User: The target is acyl carrier protein from Pseudomonadota.

Target sequence: MRNDNGDMPSKDQVIETVLDILVRITGLDEREQLSGATNPAKDLHVDTDDLSVFIAEVERHFHIDAPQVEWFGIDGTIESVSSLVLRHLSK

Starting binder: STLERLLEAAERALEEFLEEYGGEVDEEDARELAERIREILREKRPYVERLSEERILEVEEGAKYMFVLLKATGDVENAADNFEWFLIVVIAHN

Predicted structure:
């Protein structure tokens, strides 16, 4: 996925997009309080159905297909999801 | 049921872990981890019951791994959190 300039997105840009996806899926309305440090499962108690959709939608949005083992290797924070995304965009 | 199978697998993982490392680990922590794993599995019953055989086998192995993680860290909360994330990822890819 490329940003409006056609360049690879920055980590901050990916974080913002991943947070927007989370908010869209969950219906949370406190977007301003979320950050890369947010862990949706642990901090926001997002249910399993929404988390499953979130993972799938992140992959669909960015057109990535990360191996399952890479998903297991991150801690579930938005920053860790975003780093996973960036690794696969640069392939 | 798939849930019953996985609950039994968590108990077997605990039993095998204590048999191998019982004098080297806090047994109360291991039993707490096994209970937390079973609790997580029960909470996700609708998703667990739809898992394919391949995914079921992955969850069985993942449960065993969490005891290795407990031994390495001494941290029950960390191991239980890792199991829950692991299970979410398995469900998402089912």
């Amino acid at each position: 996925m490329r940003n409006d300039n056609g360049d690879m997105p920055s980590k901050d840009q990916v974080i913002e997009t991943v947070l927007d996806i989370l908010v869209r899926i969950t219906g949370l309305d406190e977007r301003e309080q979320l950050s890369g440090a947010t862990n949706p499962a642990k901090d926001l108690h997002v249910d399993t159905d929404d988390l499953s959709v979130f993972i799938a939608e992140v992959e669909r949005h960015f057109h990535i297909d990360a191996p399952q083992v890479e998903w297991f290797g991150i801690d579930g924070t938005i920053e860790s999801v975003s780093s996973l995304v960036l690794r696969h965009l640069s392939k | 049921s798939t849930l019953e199978r996985l609950l039994e697998a968590a108990e077997r993982a605990l039993e095998e872990f204590l048999e191998e490392y019982g004098g080297e680990v806090d047994e109360e922590d291991a039993r707490e981890l096994a209970e937390r794993i079973r609790e997580i599995l029960r909470e996700k019953r609708p998703y667990v019951e739809r898992l394919s055989e391949e995914r079921i086998l992955e969850v069985e192995e993942g449960a065993k791994y969490m005891f290795v993680l407990l031994k390495a860290t001494g941290d029950v909360e960390n191991a239980a959190d890792n199991f829950e994330w692991f299970l979410i990822v398995v469900i998402a890819h089912n």

Expert: All structures and binding changes discussed here come from computational prediction, and none from laboratory measurement.

User: With the starting binder as the template, what does p.Tyr47Phe do?

Expert: Predicted binding is essentially unchanged. Binder Tyr47, in helix 2, rests against target Thr48 and Asp49, and phenylalanine does the same. The hydroxyl seems dispensable in this setting, and the template stays.

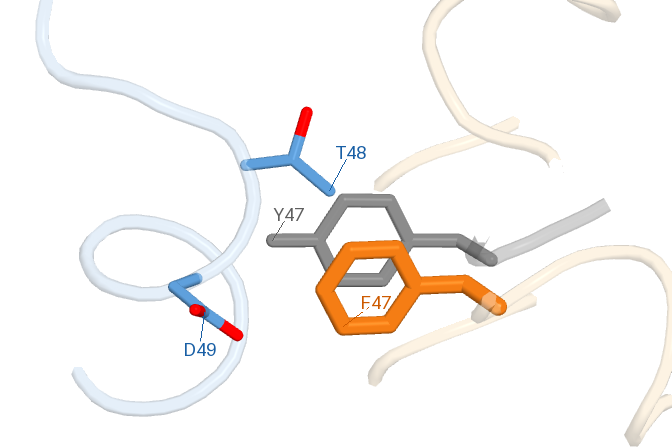
The p.Tyr47Phe site with target Thr48 and Asp49, showing the old side chain in gray, the new in orange and the target's residues in blue. Here and below, any dashes link polar atoms that lie close in one sampled model; only those that persist from model to model count as bonds in the text.

User: What about p.Tyr47Lys?

Expert: It is expected to reduce affinity. Lysine might seem a natural partner for target Asp49, but it replaces a ring with a flexible, charged chain, and the complex is no longer modelled reliably. Contacts cannot explain the loss.

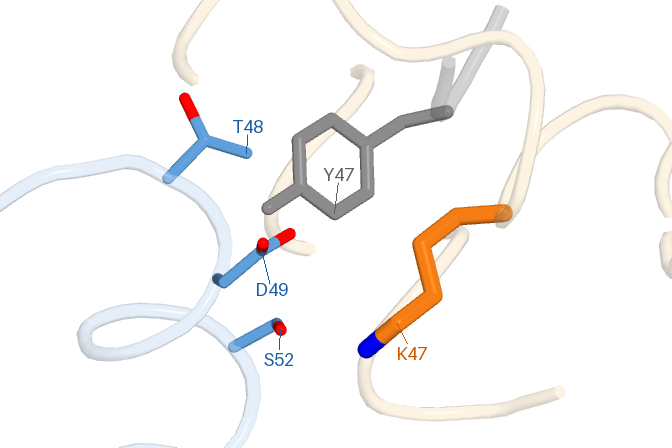
The p.Tyr47Lys substitution near target Thr48, Asp49 and Ser52.

User: And p.Lys44Leu, also in helix 2?

Expert: Predicted binding is reduced. Binder Lys44 hydrogen-bonds to target Thr48, which a leucine side chain cannot do. Losing that polar link is a plausible cause, though the variant's placement is too uncertain to confirm it.

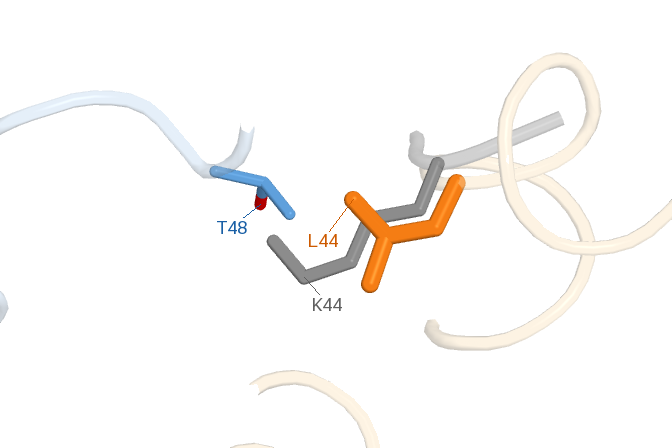
The p.Lys44Leu substitution beside target Thr48.

User: How does p.Ala92Ser fare in helix 4?

Expert: No real change in affinity is predicted. Serine is nearly as small as alanine and keeps its contacts with target Ser52 and Ile55. Binder Trp85 also picks up packing against target Trp71, without evident benefit.

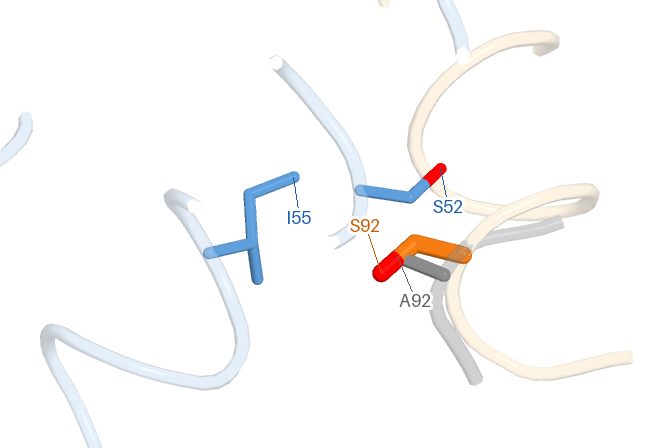
The p.Ala92Ser substitution with target Ser52 and Ile55.

User: What happens with p.Ile88Ser?

Expert: This is expected to reduce affinity sharply. Binder Ile88, in helix 4, lies against target Leu51, and with serine no dependable binding arrangement emerges. A small polar residue probably leaves that hydrophobic surface poorly covered.

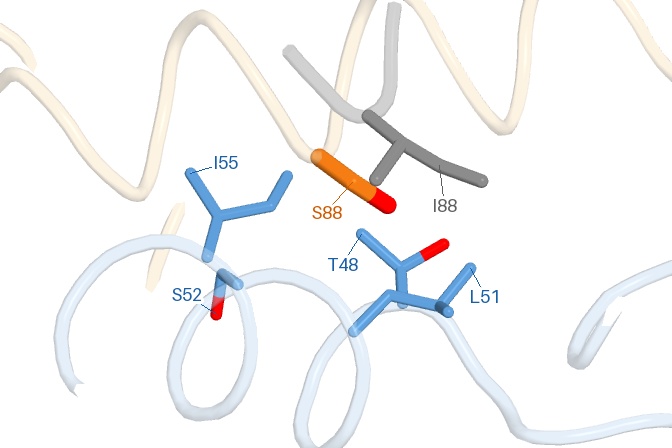
The p.Ile88Ser substitution among target Thr48, Leu51, Ser52 and Ile55.

User: And its neighbor, with p.Val89Ile?

Expert: Predicted binding stays about level. Valine touches target Trp71 and Phe72, whereas isoleucine touches Gln68 and Trp71. Binder Met66 now meets target Phe72, while binder Val90 loses it and binder His93 loses its packing on target Gln68. The extra carbon seems only to redistribute contacts.

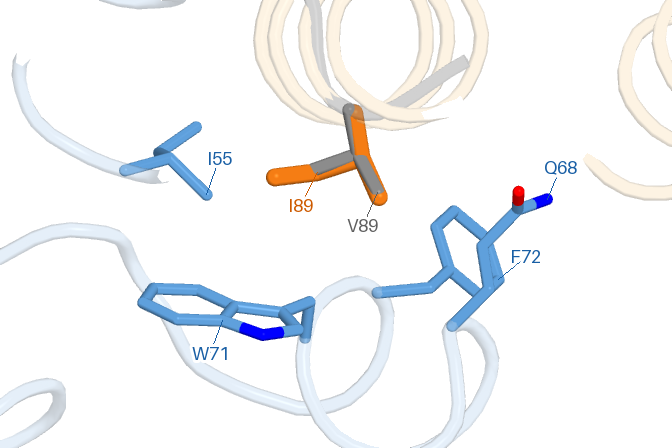
The p.Val89Ile substitution with target Gln68, Trp71 and Phe72.

User: What does p.Ala92Tyr do?

Expert: Predicted binding is reduced. Where alanine sits against target Ser52 and Ile55, tyrosine's long aromatic side chain may be hard to accommodate. That is tentative, since the model cannot place this variant with confidence.

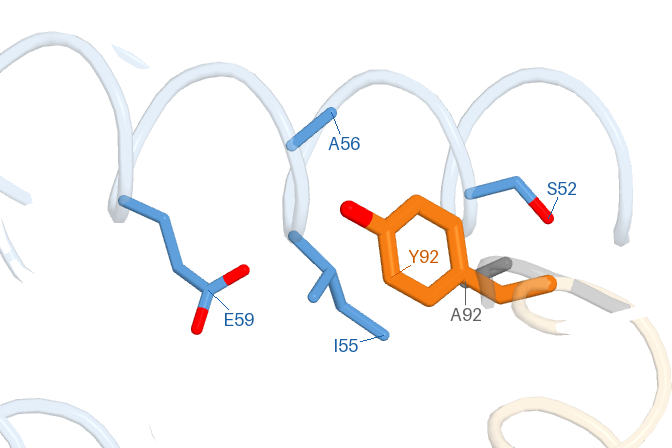
The p.Ala92Tyr substitution near target Ser52, Ile55, Ala56 and Glu59.

User: And p.Ala92Met?

Expert: A large drop in affinity is predicted, again without a trustworthy complex. Methionine is flexible and hydrophobic, so it might be thought to suit target Ile55. The result suggests that nonpolar bulk alone does not serve this spot beside target Ser52.

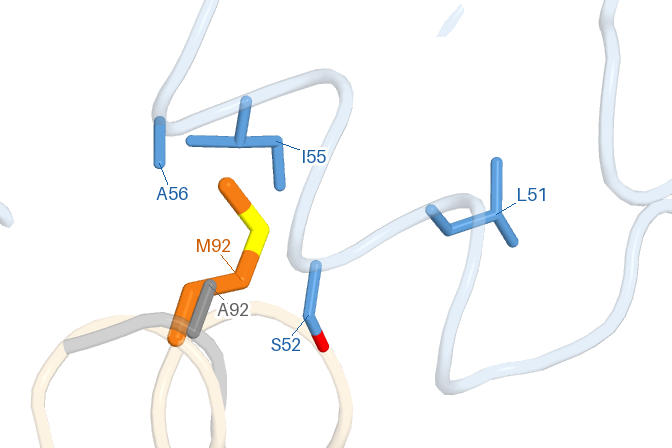
The p.Ala92Met variant laid onto the template's pose, with target Leu51, Ser52, Ile55 and Ala56.

User: What about p.Tyr47Ser?

Expert: Predicted binding is about the same. Serine gives up the ring's packing against target Thr48 and Asp49 but hydrogen-bonds to Asp49. Binder Lys44 and Ile88 gain packing on target Thr48, and binder Trp85 on target Ile55, which may compensate. The starting binder remains the template.

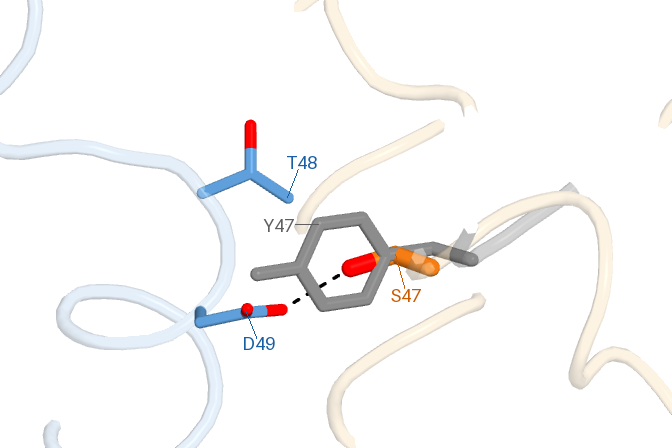
The p.Tyr47Ser substitution with target Thr48 and Asp49.

User: How does p.Ala92His fare?

Expert: It is expected to enhance affinity greatly. Histidine retains alanine's contacts with target Ser52 and Ile55, extends to Ala56, and hydrogen-bonds to both the side chain and backbone of Ser52. Binder Trp85 also gains packing against target Ile55, Trp71 and Asp75. A compact ring that both packs and hydrogen-bonds seems to offer a fit that serine, tyrosine and methionine do not. This design becomes the template.

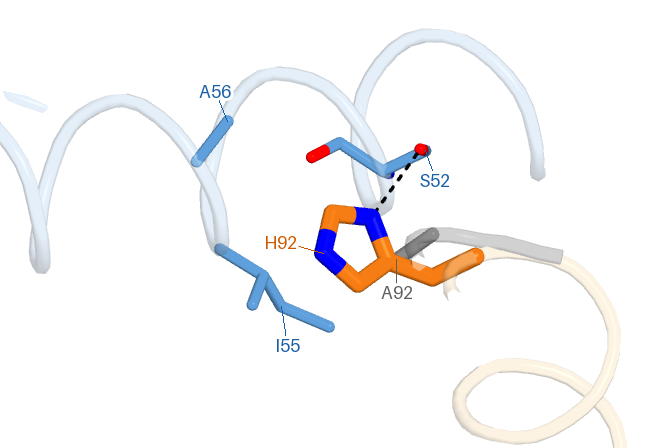
The p.Ala92His substitution with target Ser52, Ile55 and Ala56.

User: What does p.Tyr47Phe do on this template?

Expert: Here predicted binding is reduced. With His92 present, binder Tyr47 hydrogen-bonds to target Asp49 as well as packing against Thr48 and Asp49. Phenylalanine preserves only the packing. The hydroxyl now appears to matter, so a substitution that is neutral in one background can be costly in another.

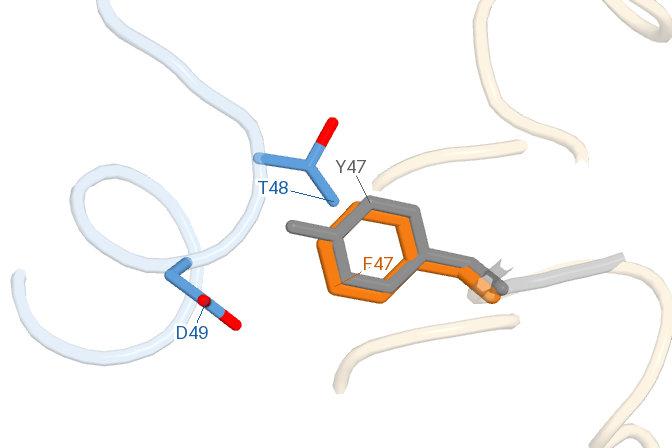
The p.Tyr47Phe substitution on the His92 template, with target Thr48 and Asp49.

User: And p.Phe86Leu, in helix 4?

Expert: It leaves predicted binding much as it is. Both side chains lean on target Phe72, suggesting that this contact needs hydrophobic surface more than an aromatic ring. The template keeps Phe86.

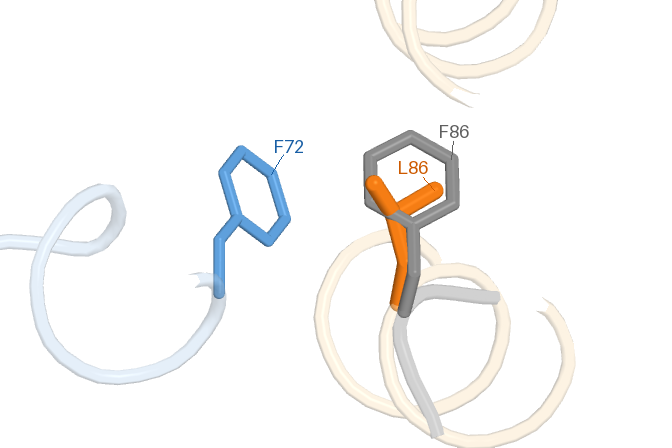
The p.Phe86Leu substitution beside target Phe72.

User: What about p.Arg55Lys + p.Val89Arg?

Expert: Predicted binding is greatly reduced, and the binder's position becomes uncertain. In the template, binder Arg55 in helix 3 hydrogen-bonds to target Gln68, and binder Val89 packs against target Trp71 and Phe72. Lysine may miss that bond, and a long, charged arginine may fit poorly by those rings, but their effects cannot be separated.

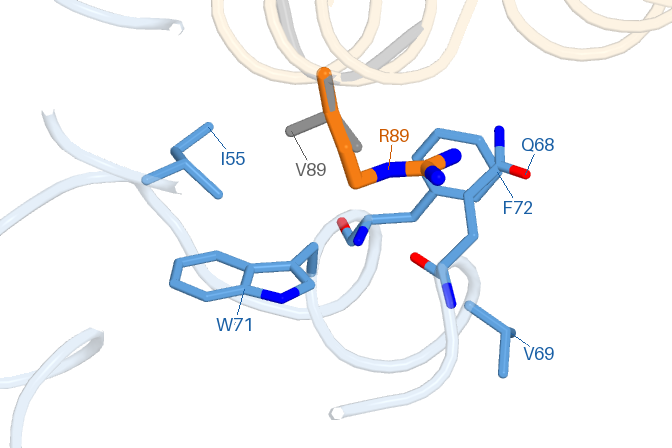
The p.Val89Arg substitution, with the variant laid onto the template's pose, near target Gln68, Trp71 and Phe72.

User: How does p.Ile88Ser fare with His92 present?

Expert: Once more a steep loss of affinity is predicted, with no reliable model of the complex. His92 evidently cannot make up for removing the isoleucine that covers target Leu51, which supports a need for hydrophobic bulk at binder position 88.

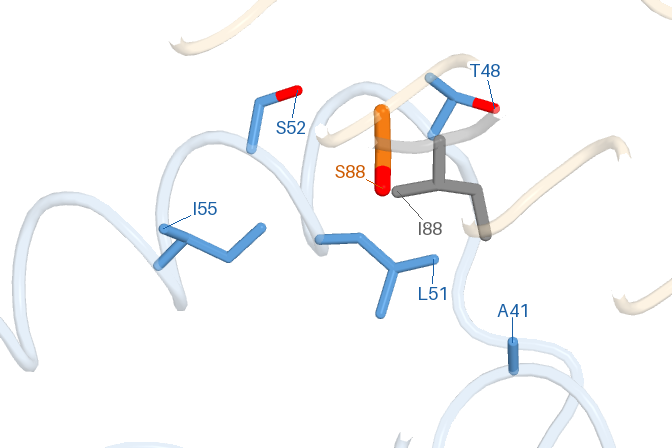
The p.Ile88Ser substitution on the His92 template, near target Thr48, Leu51, Ser52 and Ile55.

User: And p.Ala63Met + p.His92Ala?

Expert: The pair is expected to reduce affinity substantially. Binder position 63, in helix 3, has no consistent target contact as either residue. Alanine at 92 forfeits the hydrogen bonds to target Ser52 and the contact with Ala56, and binder Trp85 loses its packing on target Ile55, Trp71 and Asp75. This undoes the gains from p.Ala92His, so the reversal probably explains much of the drop, though Met63 may contribute.

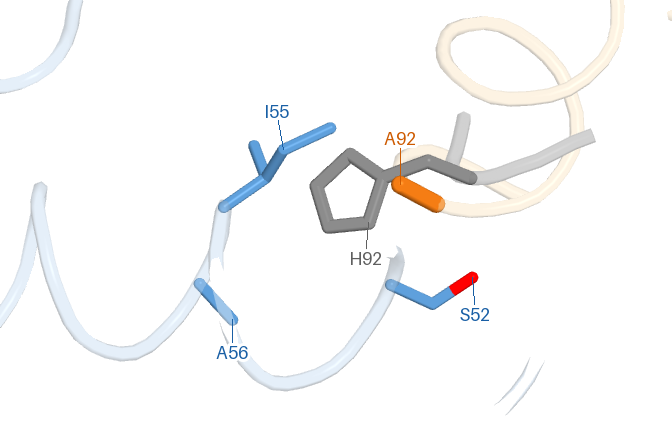
The p.His92Ala substitution with target Ser52, Ile55 and Ala56.

User: What does p.Val89Tyr do?

Expert: Predicted binding falls markedly. Valine nestles against target Trp71 and Phe72, and with tyrosine the model finds no convincing arrangement. As isoleucine is tolerated in the starting binder, the likely problem is tyrosine's much greater size or different shape.

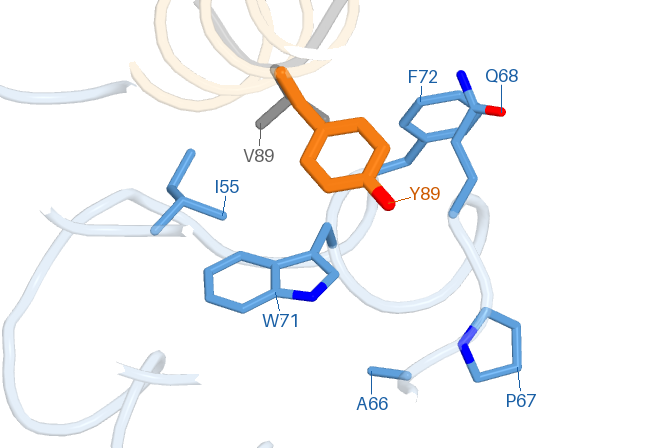
The p.Val89Tyr substitution near target Ile55, Gln68, Trp71 and Phe72.

User: What about p.Lys44Gln + p.Trp85Phe?

Expert: Predicted binding is improved. Glutamine preserves the hydrogen bond to target Thr48 without lysine's charge. Phenylalanine, in helix 4, still packs against target Trp71, Ile74, Asp75 and Gly76, but lacks tryptophan's contact with Ile55 and its hydrogen bonds to the backbone of Trp71 and Ile74. Binder Asn82 newly touches target Asp75. The contacts do not clearly explain the gain, and neither substitution can be credited alone. Both enter the template.

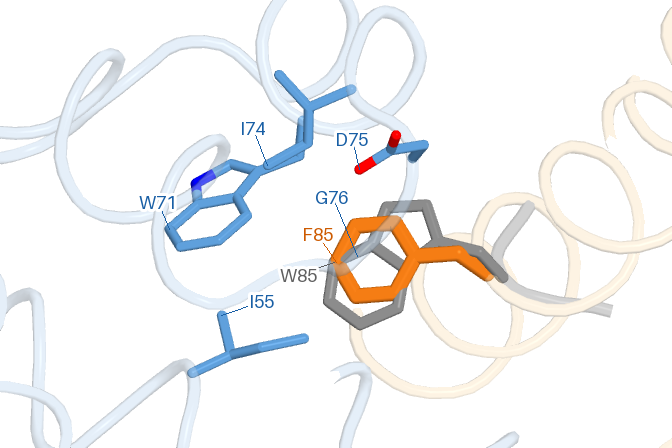
The p.Trp85Phe substitution with target Ile55, Trp71, Ile74, Asp75 and Gly76.

User: And p.His93Tyr, near the end of helix 4?

Expert: This is expected to enhance affinity. Histidine and tyrosine both lie against target Gln68. The larger ring may cover it better, though no new contact accounts for the improvement. Tyr93 is carried into the template.

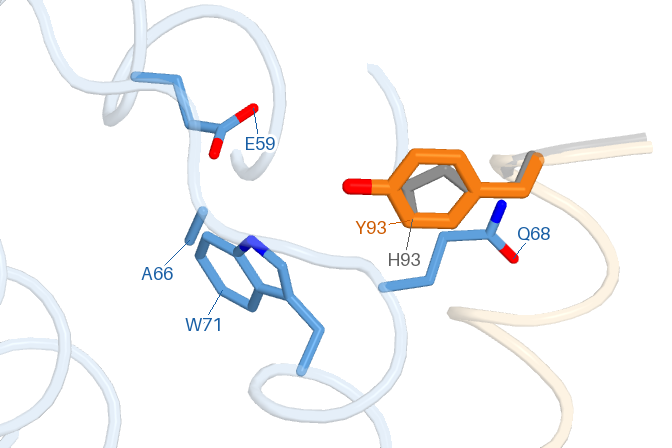
The p.His93Tyr substitution near target Glu59, Ala66, Gln68 and Trp71.

User: How does p.Phe85Trp + p.Val89Leu fare?

Expert: Predicted binding is strongly reduced. Tryptophan regains its hydrogen bonds to the backbone of target Trp71 and Ile74 but no longer packs on Trp71. Leucine keeps valine's contacts with target Trp71 and Phe72, and binder Tyr93 gains one with Phe72. However, binder Arg55 loses its hydrogen bond to target Gln68, while binder Glu58 and Glu77 lose their packing on target Phe72 and Lys42, respectively. Enlarging both residues may shift the binder, but neither can be singled out. The template stays.

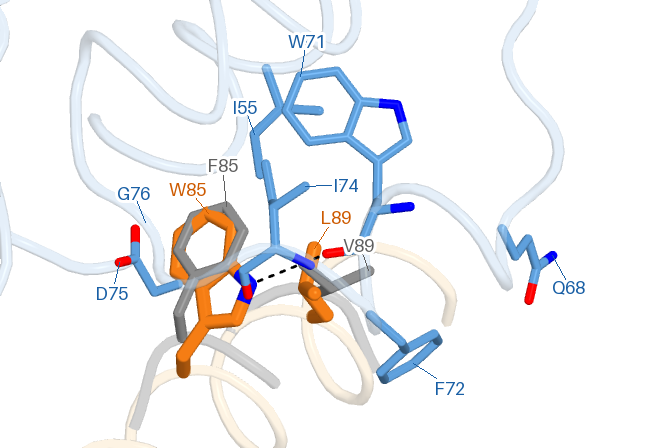
The p.Phe85Trp + p.Val89Leu substitutions near target Trp71, Phe72, Ile74, Asp75 and Gly76.

User: Which design is best overall?

Expert: It is the one carrying p.Lys44Gln + p.Trp85Phe + p.Ala92His + p.His93Tyr. Its predicted binding is greatly improved over the starting binder, and its interface is modelled with confidence.

Final binder: STLERLLEAAERALEEFLEEYGGEVDEEDARELAERIREILREQRPYVERLSEERILEVEEGAKYMFVLLKATGDVENAADNFEFFLIVVIHYN

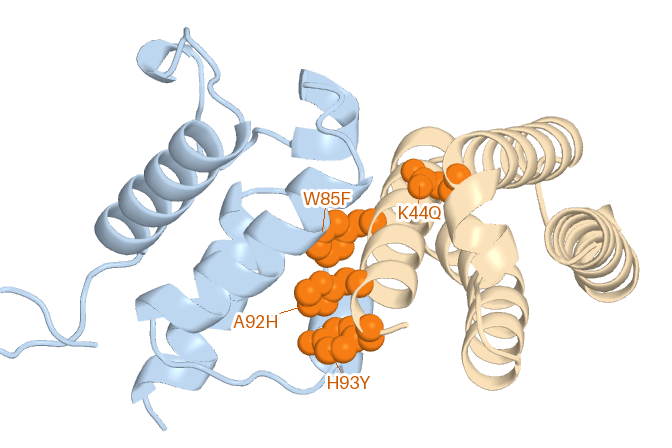
The whole final complex, with the target in pale blue, the binder in pale orange and side chains that differ from the start as orange spheres.

User: What does this target want from a binder?

Expert: The predictions favor an interface carried mainly by binder helix 4. Position 92 does best with histidine, which hydrogen-bonds to target Ser52 while packing against Ile55 and Ala56. Position 88 wants a hydrophobic residue such as isoleucine over target Leu51, and position 89 a compact branched one, valine or isoleucine, by target Trp71. Phenylalanine or leucine at 86 suits target Phe72, and tyrosine at 93 suits target Gln68. An aromatic ring at 85 covers target Trp71 and the Ile74 to Gly76 loop, with phenylalanine favored in combination with binder Gln44.

Around this core, the favored design has a hydrogen-bonding residue at 44 for target Thr48 and tyrosine at 47 for target Asp49. It also keeps binder Arg55 bonded to target Gln68, and binder Glu77 and Asp81 in salt bridges with target Lys42, though none of these is tested alone.

The predictions argue against serine at 88, tyrosine at 89, methionine or tyrosine at 92, leucine at 44, lysine at 47 and, once His92 is present, phenylalanine at 47. Arginine and leucine at 89 are also suspect, although each appears only alongside another substitution.